# Mutating a minibinder against a Nitrospirota N-acetyltransferase domain protein

The binder covered a surface formed by two helices, the strands between them and nearby loops of the target, an N-acetyltransferase domain-containing protein from unclassified Nitrospirota. That surface mixed aromatic and small nonpolar side chains with exposed backbone groups and charged residues. All structures and effects on binding described here were computed rather than measured, and may be mistaken.

Target sequence, possibly one domain of the protein: MNIETASEQDLDRILQLQKKAFHGQAAIYNDFTLPSLTQTLDDVKKEFQFKAIYKVELDGTIIASVRCFVKDRTLHIEKLIVHPDLQNRGIGTTIMHEIEKRYSAVVDRYELSTGHKSARNLHIYHKLGYREMRQERLNDNCNLIVMEKRLDNTNPAEG

Starting binder: MEDKIKELLNKMRSEQSPDKFRELAKELMEAVKESDISSDKKSVAYHIVNQIIINSKKFDKDTWAELKDPISILYALLFKDKAFKRVSR

Predicted starting complex, target first:
Amino acid sequence: MNIETASEQDLDRILQLQKKAFHGQAAIYNDFTLPSLTQTLDDVKKEFQFKAIYKVELDGTIIASVRCFVKDRTLHIEKLIVHPDLQNRGIGTTIMHEIEKRYSAVVDRYELSTGHKSARNLHIYHKLGYREMRQERLNDNCNLIVMEKRLDNTNPAEG
Amino acid sequence: MEDKIKELLNKMRSEQSPDKFRELAKELMEAVKESDISSDKKSVAYHIVNQIIINSKKFDKDTWAELKDPISILYALLFKDKAFKRVSR
């Protein structure tokens, strides 16, 4: 499975995949105005200027994507998406492992958020070693659970 | 090619002009692209260099200090694992 950097020509296809992948979330939260569903191509192009966007293709079709950026020695991971028909096959976990590995030399921790009712996502991230830091209100229907995973890149005696 | 990358990183650490710093960062991007560094390391390096370029557009002394740490991290990413087998580009 090849996890590749997206180019500008990939962004529209990634946005379409995002809308498919988040459609079920809108039903869970009873909110079809979630930012992931209302994001425009111009919005994604602005993110692309400073975020890394990665893709996975199968037979020329983009089936998964993730976005990230580095700030204060933290990798912020966003928009992990897998095509609805290919979920529950370990693709998301494989992407997370690879991205964490690629950035392990440049960060001290990873940070992400997911909706408070997104039980499958919460389970996956707990299994990957993430723990809850805090909860933030997104809107009346959705809270975000902010999760982190710290790397042991320092001398063990220093902790 | 590694010598050029090291040279560019060293120049960037001492550069005081934001415009010259950005030109060095663009040269670094191209040198990494042409190197035989693994594609995984290249993708991370591109990402970090691009963030440096964007952040340098908001020049002030606090932003300038924040740019030095990523340069050291890039050096560590690219050169400290030389014992590993080189991956073709």

The 89-residue minibinder met the target through its third and fourth helices. Each mutant was made from, and compared with, the best design up to that point, called the parent sequence.

## 1. H47F

H47F was expected to reduce affinity. In the parent sequence, His47 of the binder's third helix lay against target Ala52, Cys68, Phe69 and Tyr103, hydrogen bonding to Tyr103 and the Cys68 backbone. The mutant could not be placed reliably on the target. Phenylalanine keeps a flat ring but lacks the imidazole nitrogens, so the lost hydrogen bonding was a likely cause.

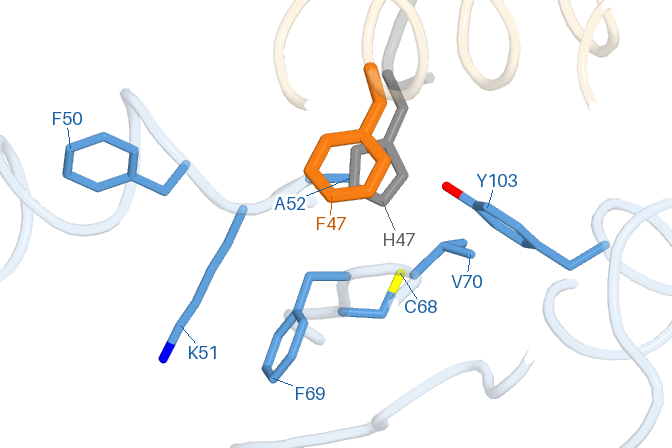
H47F, with the old side chain in gray, the new one in orange and target residues, including Ala52, Cys68, Phe69 and Tyr103, in blue. The close-ups each come from a single predicted structure, whose polar contacts are dashed; the text goes by what most predictions agree on, which may be fewer bonds.

## 2. H47I and Q51V

A large loss of affinity was predicted for H47I with Q51V. Binder Gln51, a helical turn beyond His47, had hydrogen bonded to the backbone of target Val70. Neither replacement side chain can form such bonds, and no dependable binding mode emerged. Removing both polar anchors probably explained this, although their shares could not be separated.

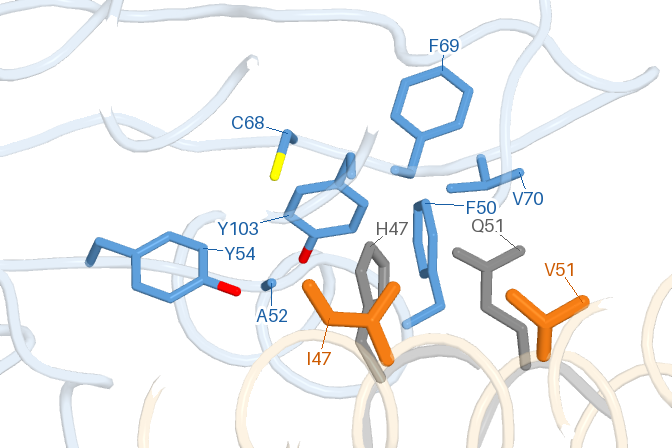
H47I and Q51V laid onto the earlier design's pose, with target Cys68, Phe69, Val70 and Tyr103.

## 3. S43T and I54L

Together, S43T and I54L were expected to reduce affinity. On the third helix, binder Ser43 had only grazed target Thr5, Tyr54 and Arg102, while binder Ile54 rested on target Phe50. Both changes were conservative, yet the mutant's placement became uncertain. The old contacts did not reveal why.

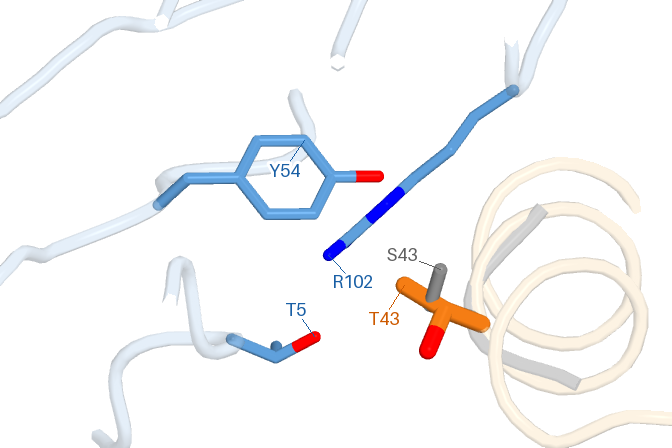
S43T with target Thr5, Tyr54 and Arg102.

## 4. I54D

I54D left predicted affinity about the same. Aspartate still touched target Phe50, but the binder shifted. Its His47 gained a hydrogen bond to the Phe50 backbone and its Gln51 met target Phe69, while its Asn50 lost a hydrogen bond to the target's Gln49 backbone. These changes may have cancelled, and position 54 evidently did not require a hydrophobic residue. The parent sequence was retained.

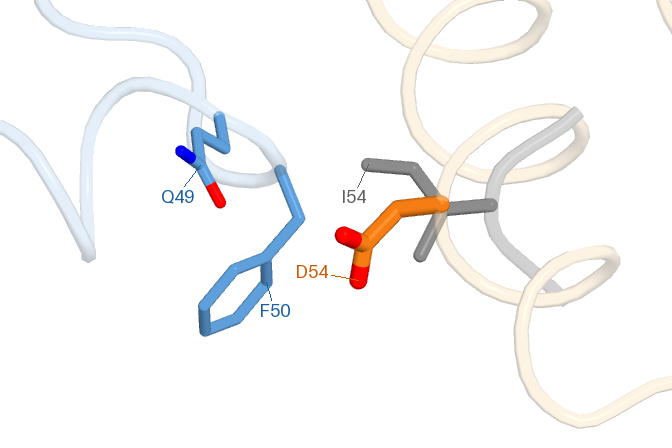
I54D with target Gln49 and Phe50.

## 5. I73V

No appreciable change in affinity was expected from I73V. Ile73, on the binder's fourth helix, had touched target Arg73 and Val106, and the shorter valine reached only Val106. Binder His47 meanwhile picked up target Lys51 and a hydrogen bond to the Phe50 backbone, perhaps compensating. The mutation was not kept.

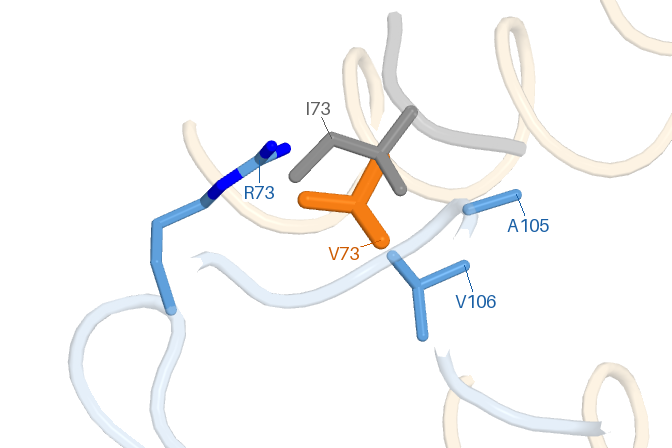
I73V with target Arg73, Ala105 and Val106.

## 6. D40N and L77K

The mutant carrying D40N and L77K was predicted to bind more weakly. Binder Asp40, on the third helix, had formed a salt bridge with target Arg102 while lying near the like-charged Glu98. Binder Leu77, on the fourth, had covered target Val106. No reliable complex was obtained. Putting a charge against that nonpolar valine was a plausible cause, but neither mutation was tested alone.

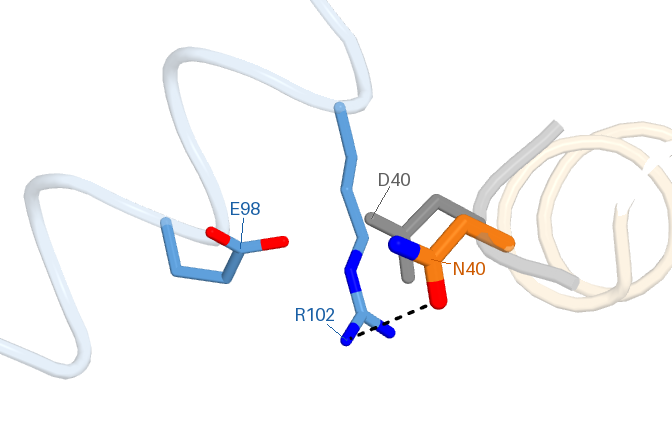
D40N with target Glu98 and Arg102.

## 7. E66Q and I73L

E66Q with I73L was expected to enhance affinity. Binder Leu73 touched target Arg73 and Val106, just as isoleucine had. Position 66, also on the fourth helix, made no lasting target contact as either glutamate or glutamine. Leucine's greater preference for helices or the removal of a charge might have helped, but the contacts did not account for the gain. This mutant became the parent sequence.

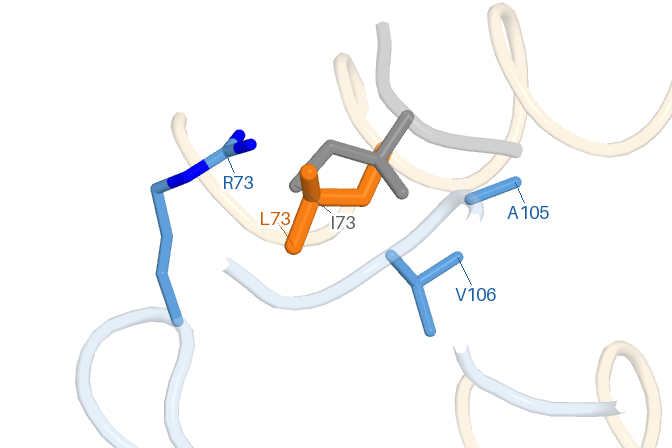
I73L with target Arg73, Ala105 and Val106.

## 8. L77I and R86K

Predicted affinity fell sharply with L77I and R86K, and the binder's position could no longer be defined. Its Leu77 had contacted target Val106, whereas its Arg86, in the terminal loop, had no steady partner. That made position 77 the likelier culprit, since isoleucine branches closer to the backbone and might fit the valine poorly. A contribution from R86K could not be excluded.

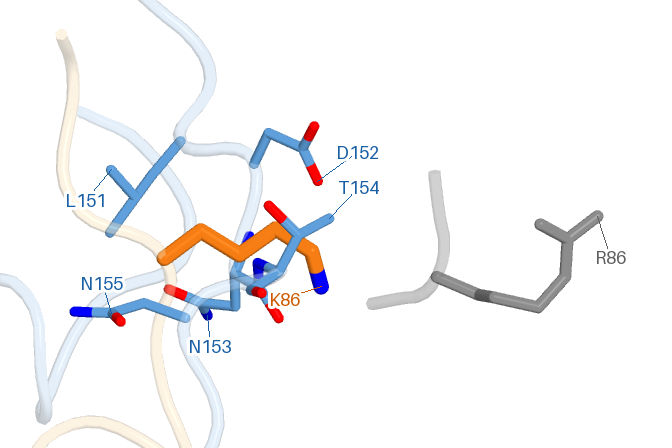
R86K laid onto the earlier design's pose, with target Leu151 through Asn155.

## 9. D40T

D40T was expected to leave affinity essentially unchanged. Binder Thr40 still lay against target Arg102, giving up the salt bridge but also the repulsion from target Glu98. The two effects may have balanced, which suggested that losing the charge was not enough to explain mutant 6. Asp40 stayed in the parent sequence.

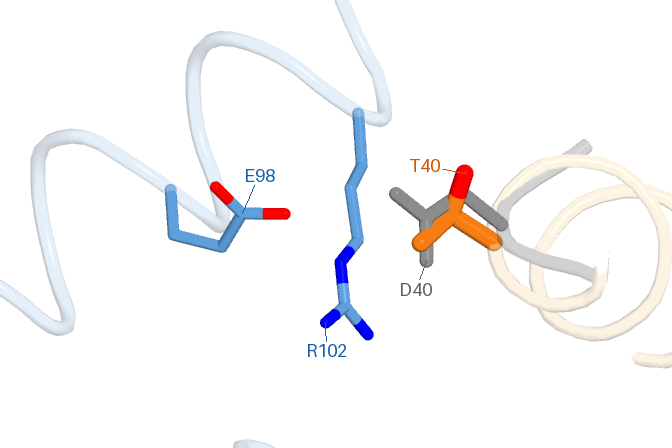
D40T with target Glu98 and Arg102.

## 10. L73M

With L73M, predicted affinity hardly moved. The flexible methionine kept the binder's contacts with target Arg73 and Val106 and extended to Val70. The extra reach brought no evident benefit, and leucine was retained.

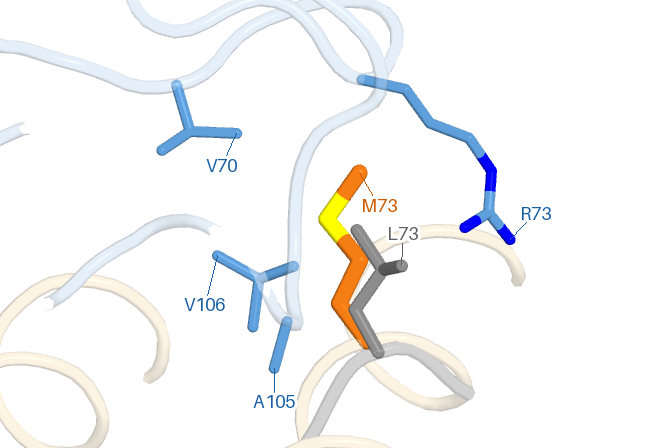
L73M with target Val70, Arg73, Ala105 and Val106.

## 11. Y46I

Enhanced affinity was predicted for Y46I. Although it neighboured His47 on the binder's third helix, position 46 had no persistent target contact before or after. An effect on the binder's own packing was conceivable, but the interface offered no explanation. Ile46 joined the parent sequence.

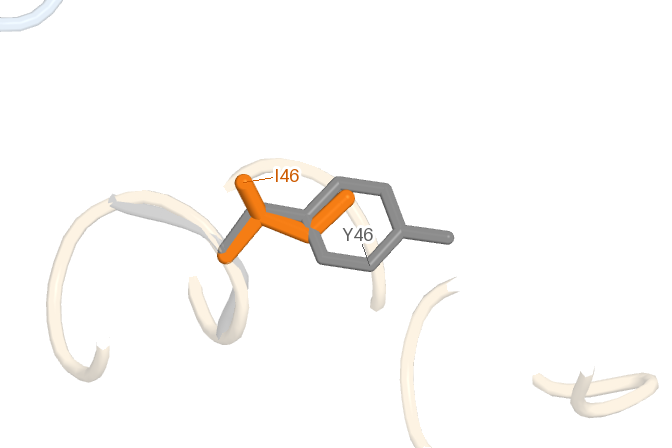
Y46I, with no target residue close enough to be drawn.

## 12. F84P and K85F

F84P and K85F together were expected to make little difference to affinity. In the binder's terminal loop, Phe84 had touched target Pro156. Binder Lys85 had hydrogen bonded to the backbones of target Ser104 and Val107 and lain along Ser104, Leu151, Asp152 and Asn153. Afterwards Pro84 had no steady partner and Phe85 merely brushed Asn153, so the loop's modelled contacts apparently contributed little. Neither mutation was carried forward.

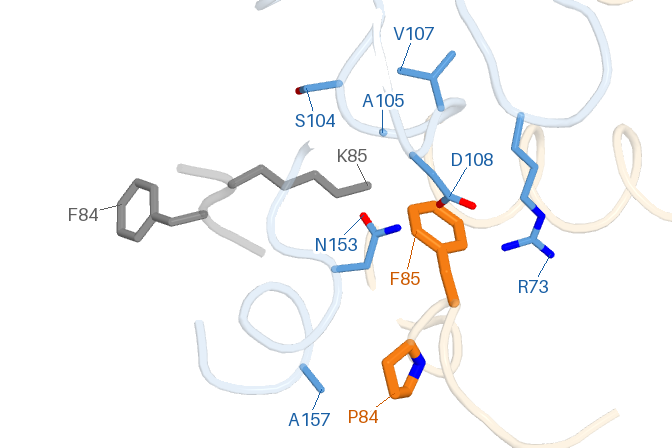
K85F and F84P, with the old binder laid onto the new pose, near target Ser104, Val107 and Asn153.

## 13. D40E and I54Y

Combining D40E and I54Y was expected to enhance affinity. The binder shifted, and its new Tyr54 lay against target Gln49 as well as Phe50. Binder Glu40 remained against target Arg102 and near Glu98, but without the salt bridge. The broader aromatic contact was an attractive explanation, though neither mutation was isolated. Both entered the parent sequence.

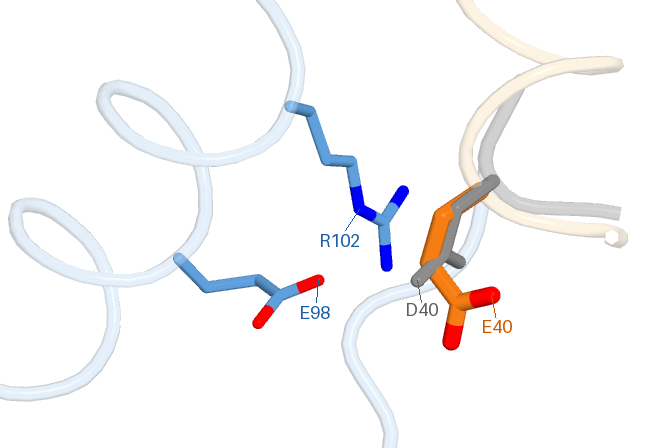
D40E with target Glu98 and Arg102.

## 14. V44I and L73W

V44I with L73W was expected to reduce affinity greatly. On the binder's third helix, Ile44 added target Val106 to valine's contacts with Arg102 and Tyr103. Binder Trp73 added target Val70 and Asp72 to leucine's contacts with Arg73 and Val106. The binder also moved, suggesting that one or both larger side chains crowded the region around Val106 and forced a poorer fit despite touching more of the target.

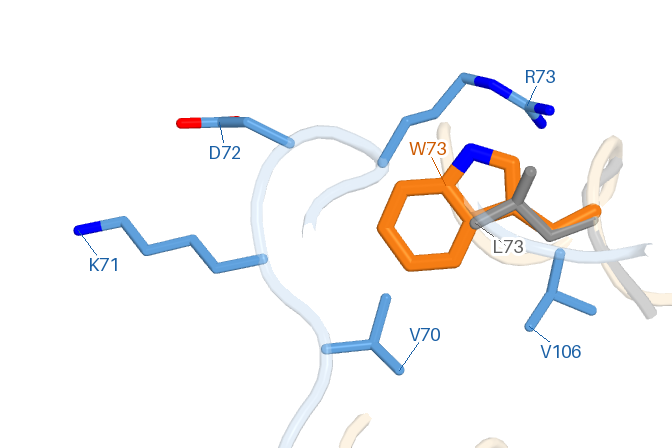
L73W with target Val70, Lys71, Asp72, Arg73 and Val106.

## 15. Q51L and S88N

Reduced affinity was predicted for Q51L with S88N. By then, binder Gln51 touched target Phe50 and Phe69 besides hydrogen bonding to the Val70 backbone, and leucine kept only Phe50. Binder His47 also lost a hydrogen bond to the target's Ala52 backbone and binder Ile48 left target Val106, although binder Ser43 settled against target Tyr54. Position 88, in the terminal loop, had no steady contact either way, so losing the glutamine was the more probable cause.

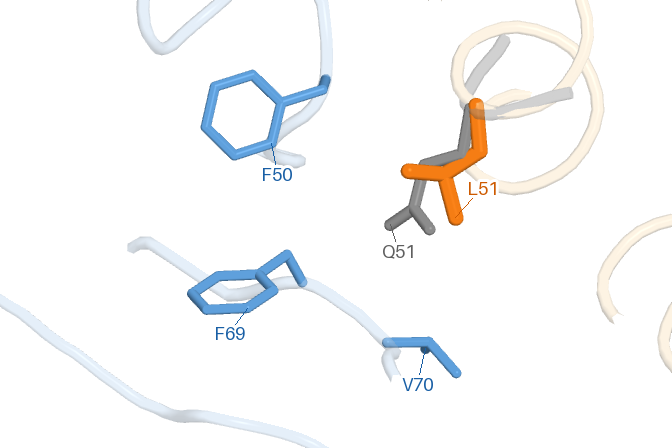
Q51L with target Phe50, Phe69 and Val70.

## What the target wants from a binder

Mutant 13 was the best design overall, carrying D40E, Y46I, I54Y, E66Q and I73L. Its interface was modelled with confidence, and its predicted affinity was far above that of the starting binder.

Final binder: MEDKIKELLNKMRSEQSPDKFRELAKELMEAVKESDISSEKKSVAIHIVNQIIYNSKKFDKDTWAQLKDPISLLYALLFKDKAFKRVSR

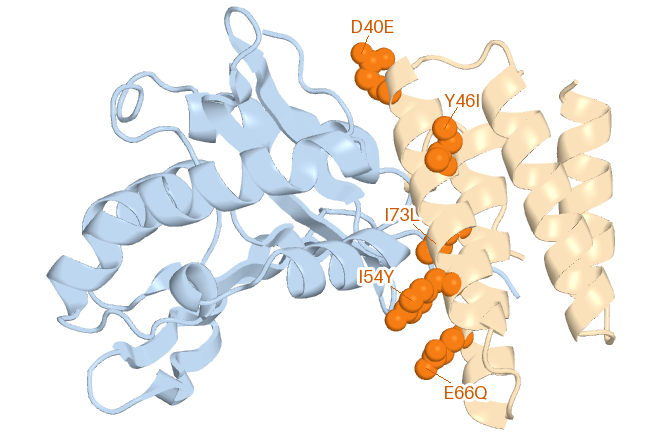
The final complex, with the target in pale blue, the binder in pale orange and side chains that differ from the start as orange spheres.

The predictions favored a polar centre on the binder's third helix. His47 hydrogen bonded to target Tyr103 and the Phe50 and Ala52 backbones, Gln51 to the Val70 backbone, and Asn50 to the Gln49 backbone. Every mutant with a nonpolar residue at 47 or 51 fared worse.

Around that centre, they favored medium-sized aliphatic side chains, with binder Val44 against target Arg102 and Tyr103, and binder Ile48, Leu73 and Leu77 against target Val106. Position 73 also tolerated valine and methionine. The edges were more permissive: position 40 needed no salt bridge to target Arg102, and position 54 accepted aspartate, although tyrosine over target Gln49 and Phe50 featured in the best design. Ile46 was favored without any steady target contact.

Besides removing the central hydrogen bonds, the predictions argued against added bulk at 44 and 73 together and against replacing Leu77, though both warnings rested on double mutants.